User: The target is a bacterial Nudix hydrolase domain-containing protein.

Target sequence: MRIPEDLYASIRQAIPIICVDLVIENSDGHFLLVKRTNHPLKAEWWVPGGRLLHSETVMSGAIRKGKEELGIELENLTFMGFFEETFEVDCRGADIPYHTISLVYRSRVVDSDHIRLDEQSSDFIWATALPEKFIIKKGEEFQ

Starting minibinder: QLNFPLLYARNVKDELAKRRGELSDEEIVEEAEKQLRGFAERNELSEEELEEMREAFDELFEEYKEKHQ

Predicted structure:
Amino acid sequence: MRIPEDLYASIRQAIPIICVDLVIENSDGHFLLVKRTNHPLKAEWWVPGGRLLHSETVMSGAIRKGKEELGIELENLTFMGFFEETFEVDCRGADIPYHTISLVYRSRVVDSDHIRLDEQSSDFIWATALPEKFIIKKGEEFQ
Amino acid sequence: QLNFPLLYARNVKDELAKRRGELSDEEIVEEAEKQLRGFAERNELSEEELEEMREAFDELFEEYKEKHQ
Repeated sequence: MRIPEDLYASIRQAIPIICVDLVIENSDGHFLLVKRTNHPLKAEWWVPGGRLLHSETVMSGAIRKGKEELGIELENLTFMGFFEETFEVDCRGADIPYHTISLVYRSRVVDSDHIRLDEQSSDFIWATALPEKFIIKKGEEFQ
Repeated sequence: QLNFPLLYARNVKDELAKRRGELSDEEIVEEAEKQLRGFAERNELSEEELEEMREAFDELFEEYKEKHQ
């Protein structure tokens, strides 16, 4: 269920937002990065993903983001851990920090899968590595 | 650190090299030029960055052709 943007702006000031992020690999073992059009990380190369919707499972959220953002039907999703970050807002008109906890899923695509971006991303690239700041945490990191 | 223009040039070479035989080598170079310019435009790259992408593509494609003679 989508919520109005002004309500969402209030909510994200009050609580961390649960997201799903996608680590998508091609047959060469390279990772899909997209150039973001929205905050946080506007105009940065990052993994595809976004907020989980109310009453949606994490798995269905991952599948939905693949379809909406990339135009592909993701299969064989595997949980990798979580990414937690507070993003400083570099927007001159909105000084609202983003605090996210993203559940990270891995999926592998084949050559016949064609990426078709929606307006959330302006470009994509297959990179030899994930961004250095995209650090996936697993339970052992809390010991 | 990732160099996105050079990564894109490699992406273009990898995709187009798979089409050797279907496309001539001249057609591949021509299509690569289109794709590199498109990327540079979309990402507001400098002419110097675009030239670096051209050089990277040419080097990678020449290496590929030497290995697959």

Expert: Every structure and effect described here is a computed prediction, not a measurement.

User: The binder's F4 rests against the target's L33, W45 and I125, and its R42 forms a salt bridge with target D123. Is F4->T + R42->H likely to strengthen binding?

Expert: No, it is predicted to weaken binding greatly. The mutant has no reliable bound structure to inspect. Shrinking a hydrophobic side chain and giving up a positive charge could both contribute.

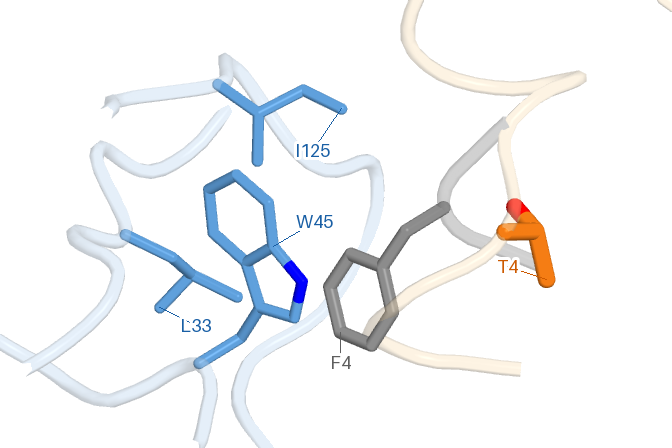
F4->T near target L33, W45 and I125, overlaid on the earlier pose, with the old side chain gray, the new one orange and target residues blue. In every panel, a dashed line is a polar contact in that particular model; the discussion ignores those that don't recur across predictions.

User: Identify the impact of F4->I + R42->E, at the same hydrophobic patch and salt bridge.

Expert: Predicted binding strength falls sharply. I4 reaches only target W45, and E42 just grazes target K35. The binder's F39 loses D123 and I125, and its N43 loses a hydrogen bond to D123. Placing an acid near D123 may unsettle this area.

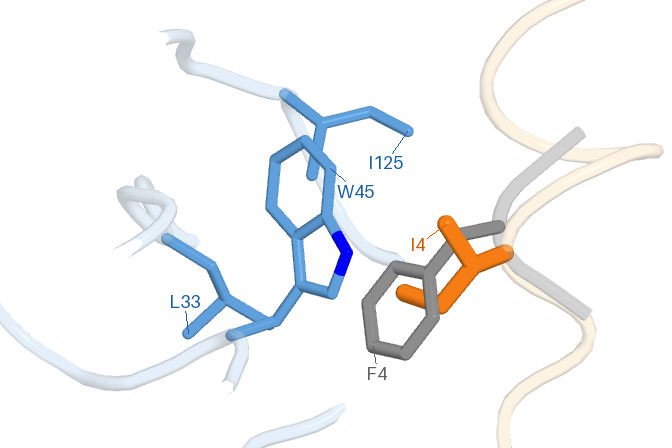
F4->I with target L33, W45 and I125.

User: Binder F39, on helix 2, touches target W45, D123 and I125, sharing F4's patch. Would F4->Y + F39->S make a stronger or weaker binder?

Expert: Much weaker, by prediction, and its placement on the target is uncertain. Serine probably cannot cover the surface that the F39 ring does, though tyrosine may also carry a cost.

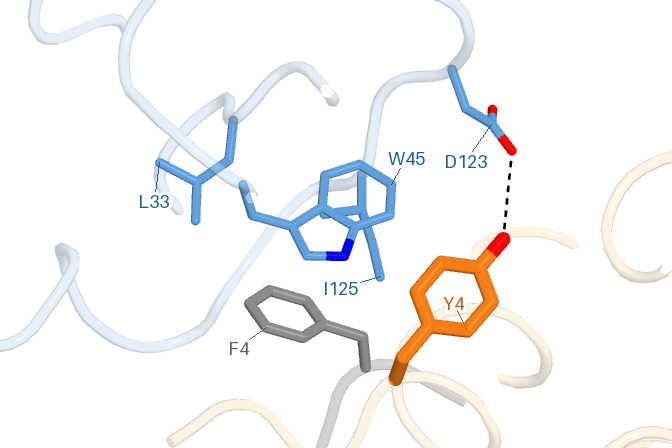
F4->Y with target L33, W45, D123 and I125.

User: Binder G38, unlike F4, has no consistent target contact. Does F4->Y + G38->K improve binding?

Expert: No, modelled binding gets worse. Y4 retains target L33, W45 and I125, and K38 finds no partner, but binder F39 loses I125. The added hydroxyl might disturb the shared packing, although an effect of K38 cannot be excluded.

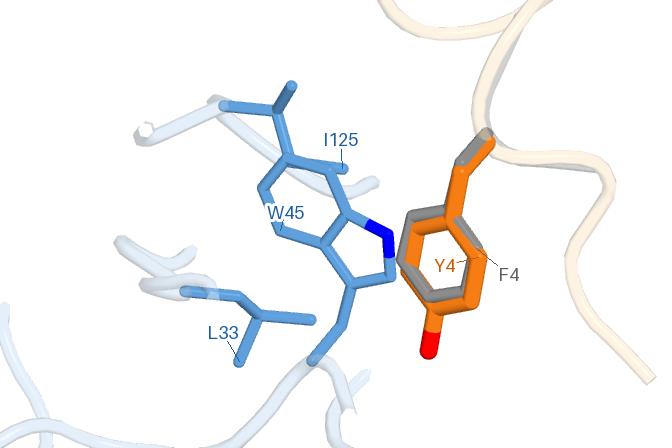
F4->Y beside target L33, W45 and I125.

User: Binder D14, further along helix 1 from F4, lies near another acid, target D28. Does F4->Y + D14->T strengthen binding?

Expert: No, it is expected to get much weaker. Again Y4 holds the patch while binder F39 loses target I125. T14 only brushes D28, so any relief from charge repulsion apparently falls short. The contacts do not explain why the drop is so large.

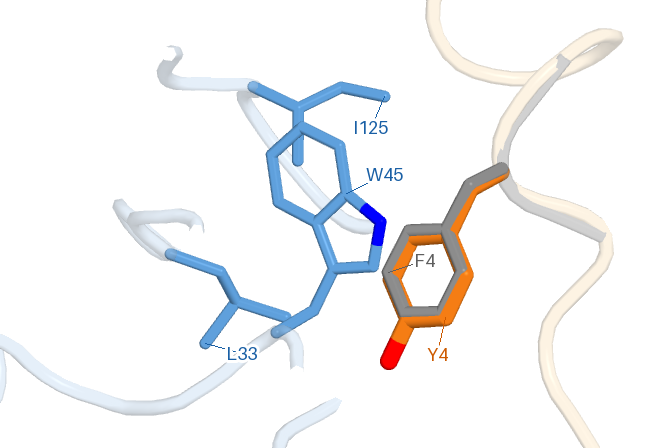
F4->Y against target L33, W45 and I125.

User: Binder K18 hardly reaches target D111, while F4 covers the hydrophobic patch. Is F4->L + K18->R likely to strengthen binding?

Expert: Yes, that is the prediction, and this mutant replaces the starting sequence as the working design. R18 lies against target D111 and forms salt bridges with it and D28, plausibly because its broad guanidinium group can span both acids. L4 touches only W45, but binder L2 shifts from target A129 onto L33 and W45. Either mutation, or both, could supply the gain.

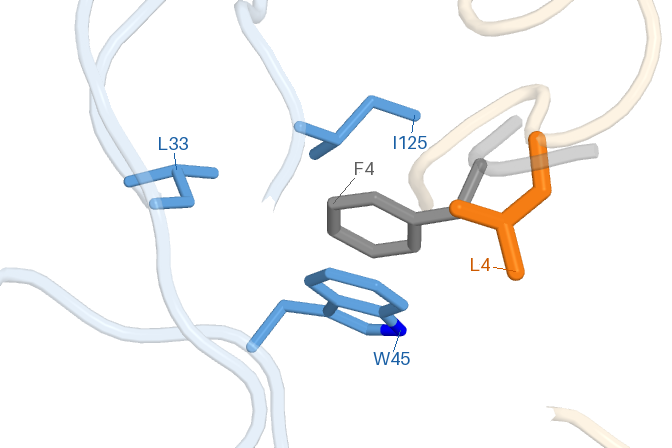
F4->L with target L33, W45 and I125.

User: In the binder's opening loop, Q1 grazes target E132 and L2 now sits on L33 and W45. What is the impact of Q1->K + L2->E?

Expert: Computed binding strength decreases greatly. K1 makes no lasting contact, and E2 leaves the patch to hydrogen-bond with target T128, including its backbone. Binder L4 and R42 add packing on I125 and D123 respectively, but these gains seem a poor exchange for the leucine's hydrophobic contacts.

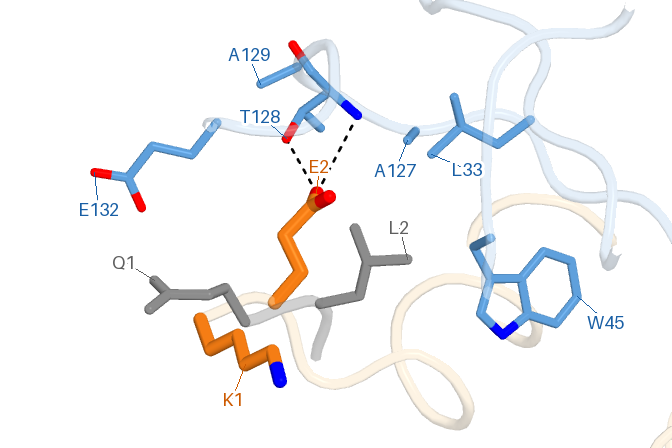
Q1->K + L2->E with target L33, W45, T128 and E132.

User: Binder D14 still faces target D28, and F39 spans W45, D123 and I125. Would you call D14->K + F39->N stronger or weaker?

Expert: Far weaker in the prediction. K14 looks well matched, forming salt bridges with target D28 and D111 and a hydrogen bond with S27, and binder Y8 gains a hydrogen bond to D123. N39, however, has no stable contact. Losing the aromatic ring probably outweighs the polar gains.

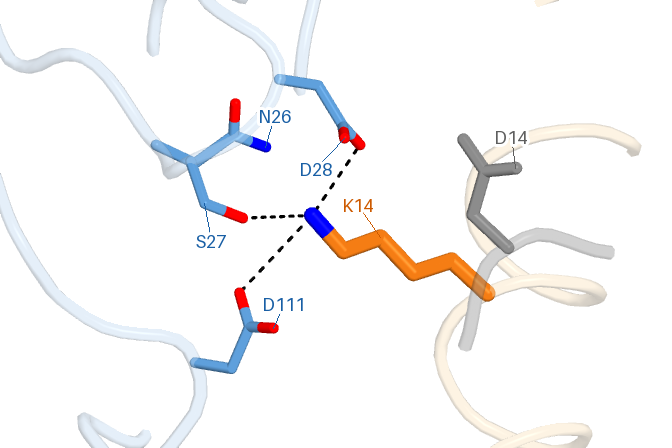
D14->K with target N26, S27, D28 and D111.

User: Does D14->I + F39->E, replacing that same acid and ring, improve binding?

Expert: No, predicted binding is much worse, and no dependable complex emerges. Glutamate would bring a charge onto hydrophobic target residues and close to the acidic D123, a likely mismatch. The isoleucine's share is unknown.

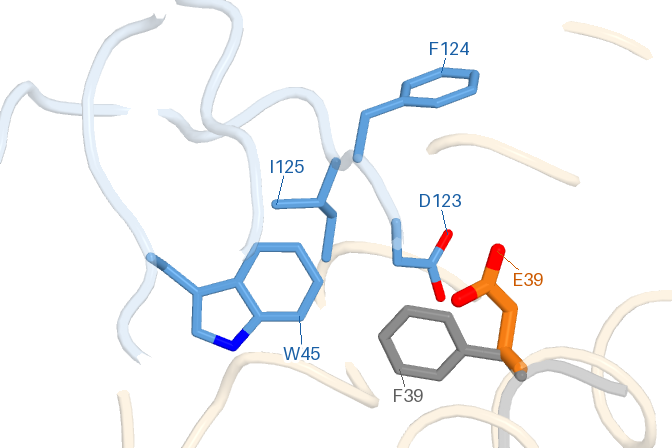
F39->E overlaid on the earlier pose, with target W45, D123, F124 and I125.

User: Binder R18 bridges target D28 and D111, whereas L60, on helix 3, has no regular target contact. Does R18->K + L60->G strengthen binding?

Expert: No, it is modelled as far weaker, with no trustworthy binding arrangement. Lysine may engage the two acids less well, and glycine may destabilize helix 3 and the fold that supports the interface.

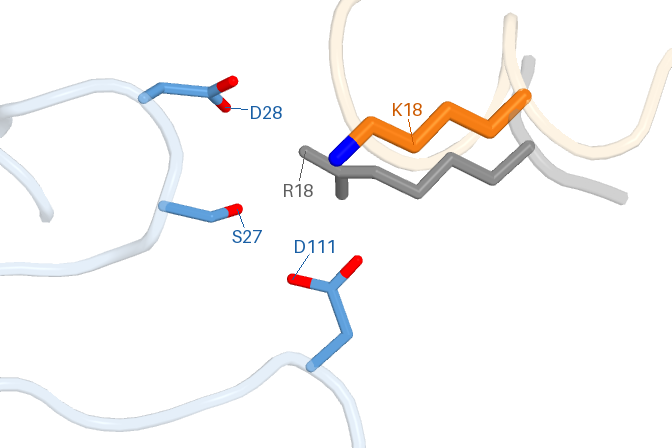
R18->K with target S27, D28 and D111.

User: Binder N43 hydrogen-bonds to target K35 and D123, and L2 covers L33 and W45. Is L2->V + N43->D likely to strengthen binding?

Expert: No, a large loss is predicted, and the new contacts cannot be assigned reliably. Valine may be too short for the patch, while aspartate lacks asparagine's side-chain hydrogen-bond donor and could repel D123.

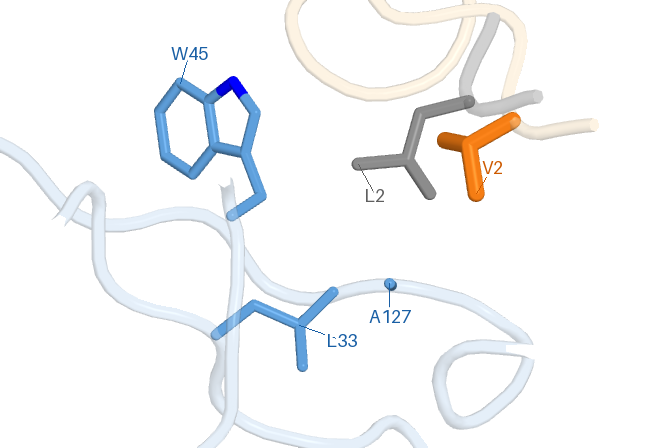
L2->V overlaid on the earlier pose, with target L33, W45 and A127.

User: Binder L7 lies on target I125 and A127, near L2's site on L33 and W45. Identify the impact of L2->Y + L7->F.

Expert: Expected binding strength drops steeply. Y2 keeps target L33 but trades W45 for L130, P131 and a hydrogen bond to the A129 backbone. F7 adds T128, while binder R18 loses D111. The larger rings may shift helix 1 enough to disrupt that distant salt bridge.

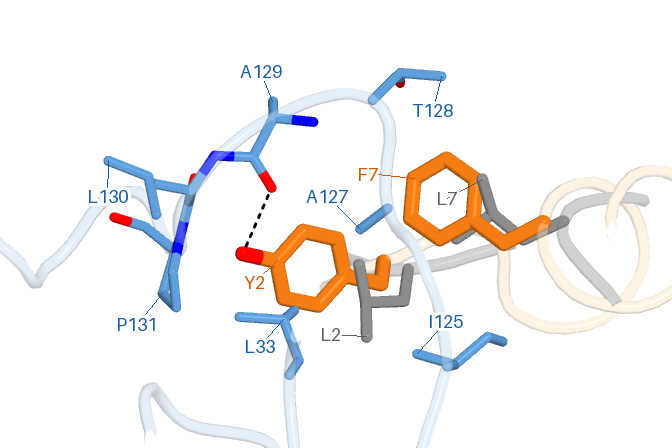
L2->Y + L7->F with target L33, I125 and A127 through P131.

User: Binder D14 remains near the like charge of target D28, and H68, in a loop, has no settled contact. Would D14->N + H68->N be stronger or weaker?

Expert: Stronger, according to the prediction, so this mutant becomes the working design. N14 rests against D28 and hydrogen-bonds to it, while N68 still has no partner. A similarly sized amide plausibly turns repulsion into attraction, making a bond that T14 does not. Neither mutation is tested alone, however.

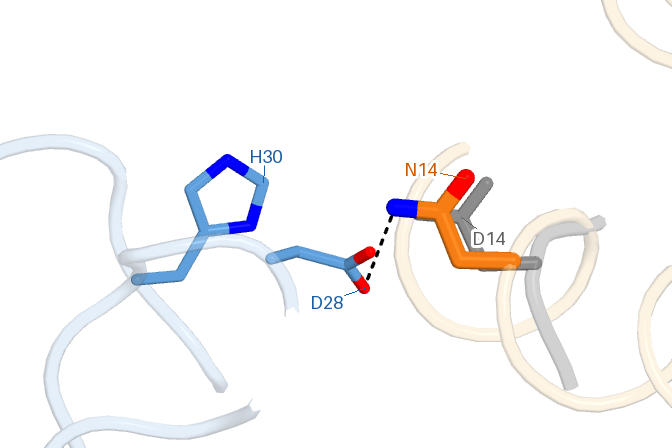
D14->N with target D28 and H30.

User: Binder Y8 contacts target I125, and R18 pairs with D28 and D111. Does Y8->G + R18->Q improve binding?

Expert: No, computed binding is far worse. G8 loses its contact, and Q18 replaces the salt bridges with a hydrogen bond to the D111 backbone. Binder N11 switches its hydrogen bond from the backbone of target W126 to that of F124, L2 trades L33 for I125, L7 loses A127, and R10 reaches H30. This suggests helix 1 slips when the ring and the charge are both removed.

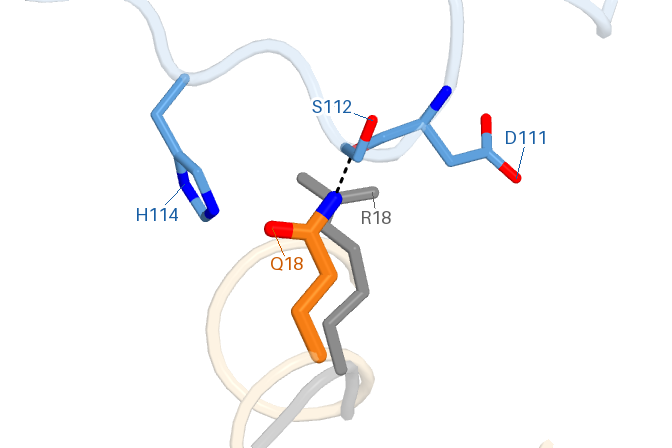
R18->Q with target D111, S112 and H114, the earlier binder overlaid on the new pose.

User: Binder L2 covers target L33 and W45, and F39 covers W45, D123 and I125. Does L2->F + F39->W strengthen binding?

Expert: No, predicted binding gets weaker. F2 keeps L33 but leaves W45 for A127 and A129, and W39 keeps W45 and I125 but loses D123. Binder Q1 gains contact with target P131 and hydrogen bonds to the L130 and E132 backbones. Even so, the bulkier pair seems to fit less well.

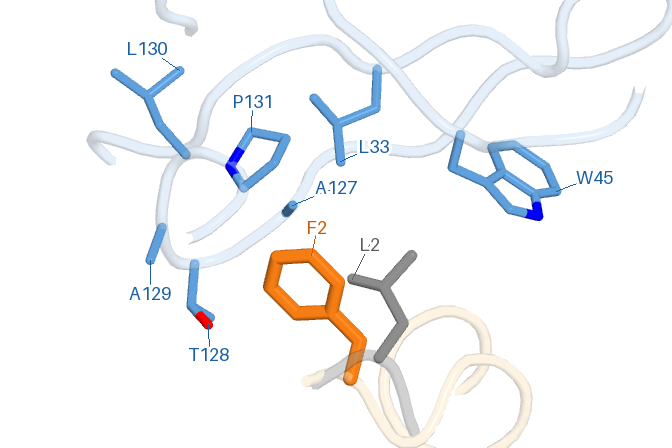
L2->F with target L33, W45 and A127 through P131.

User: Binder E15, on helix 1, has no persistent target contact, while L2 holds L33 and W45. What is the impact of L2->E + E15->D?

Expert: Modelled binding strength decreases greatly. E2 moves to target A127 and T128, again hydrogen-bonding to T128, and binder L4 picks up I125. Both E2 mutants fare badly, which points to the lost hydrophobic packing, though aspartate could also weaken the helix.

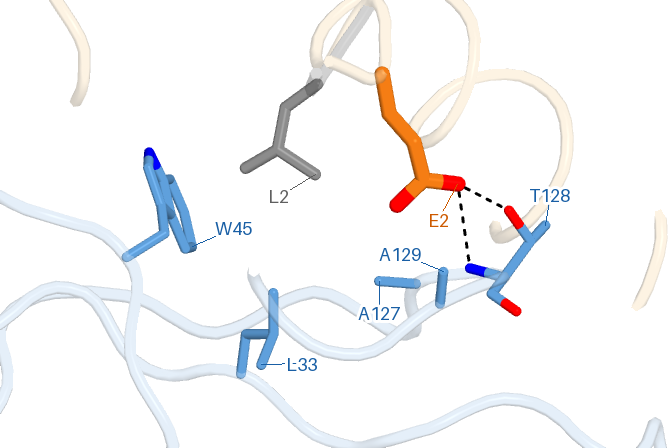
L2->E with target L33, W45, A127, T128 and A129.

User: Which design is best overall?

Expert: The working design carrying F4->L + D14->N + K18->R + H68->N. It is predicted to bind better than the starting design, with a confidently modelled interface.

Final sequence: QLNLPLLYARNVKNELARRRGELSDEEIVEEAEKQLRGFAERNELSEEELEEMREAFDELFEEYKEKNQ

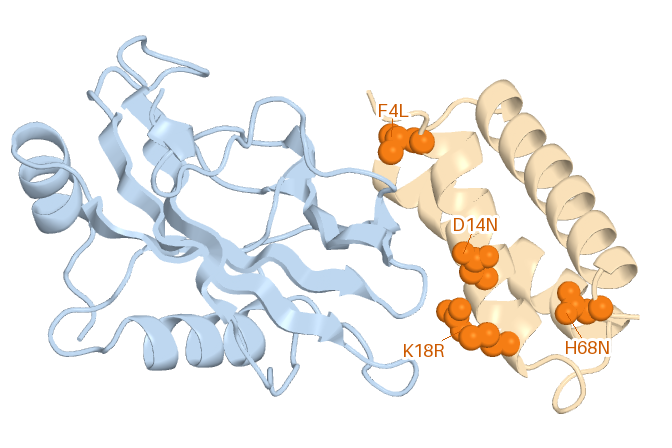
The final complex, with the target pale blue, the binder pale orange and side chains that differ from the start as orange spheres.

User: What does this target want from a binder?

Expert: The predictions favor hydrophobic cover for the target's strand residues L33, W45, I125 and A127, supplied by binder leucines at 2, 4 and 7 and the rings of Y8 and F39. Around that patch, they favor matched polar groups. On helix 1, N11 hydrogen-bonds to the target's W126 backbone, a neutral amide at 14 meets D28, and arginine at 18 bridges D28 and D111. On helix 2, R42 pairs with target D123, and N43 hydrogen-bonds to K35 and D123.

Because the mutations come in pairs, preferences at single positions are inferences. The predictions disfavor acids at binder positions 2, 39, 42 and 43, small polar replacements at 4 and 39, and glycine at helical positions 8 and 60. Larger rings at 2, 7 and 39 also fare worse, as does tyrosine at 4. Overall, they favor keeping the hydrophobic cover and salt bridges together over gaining new contacts at the expense of either.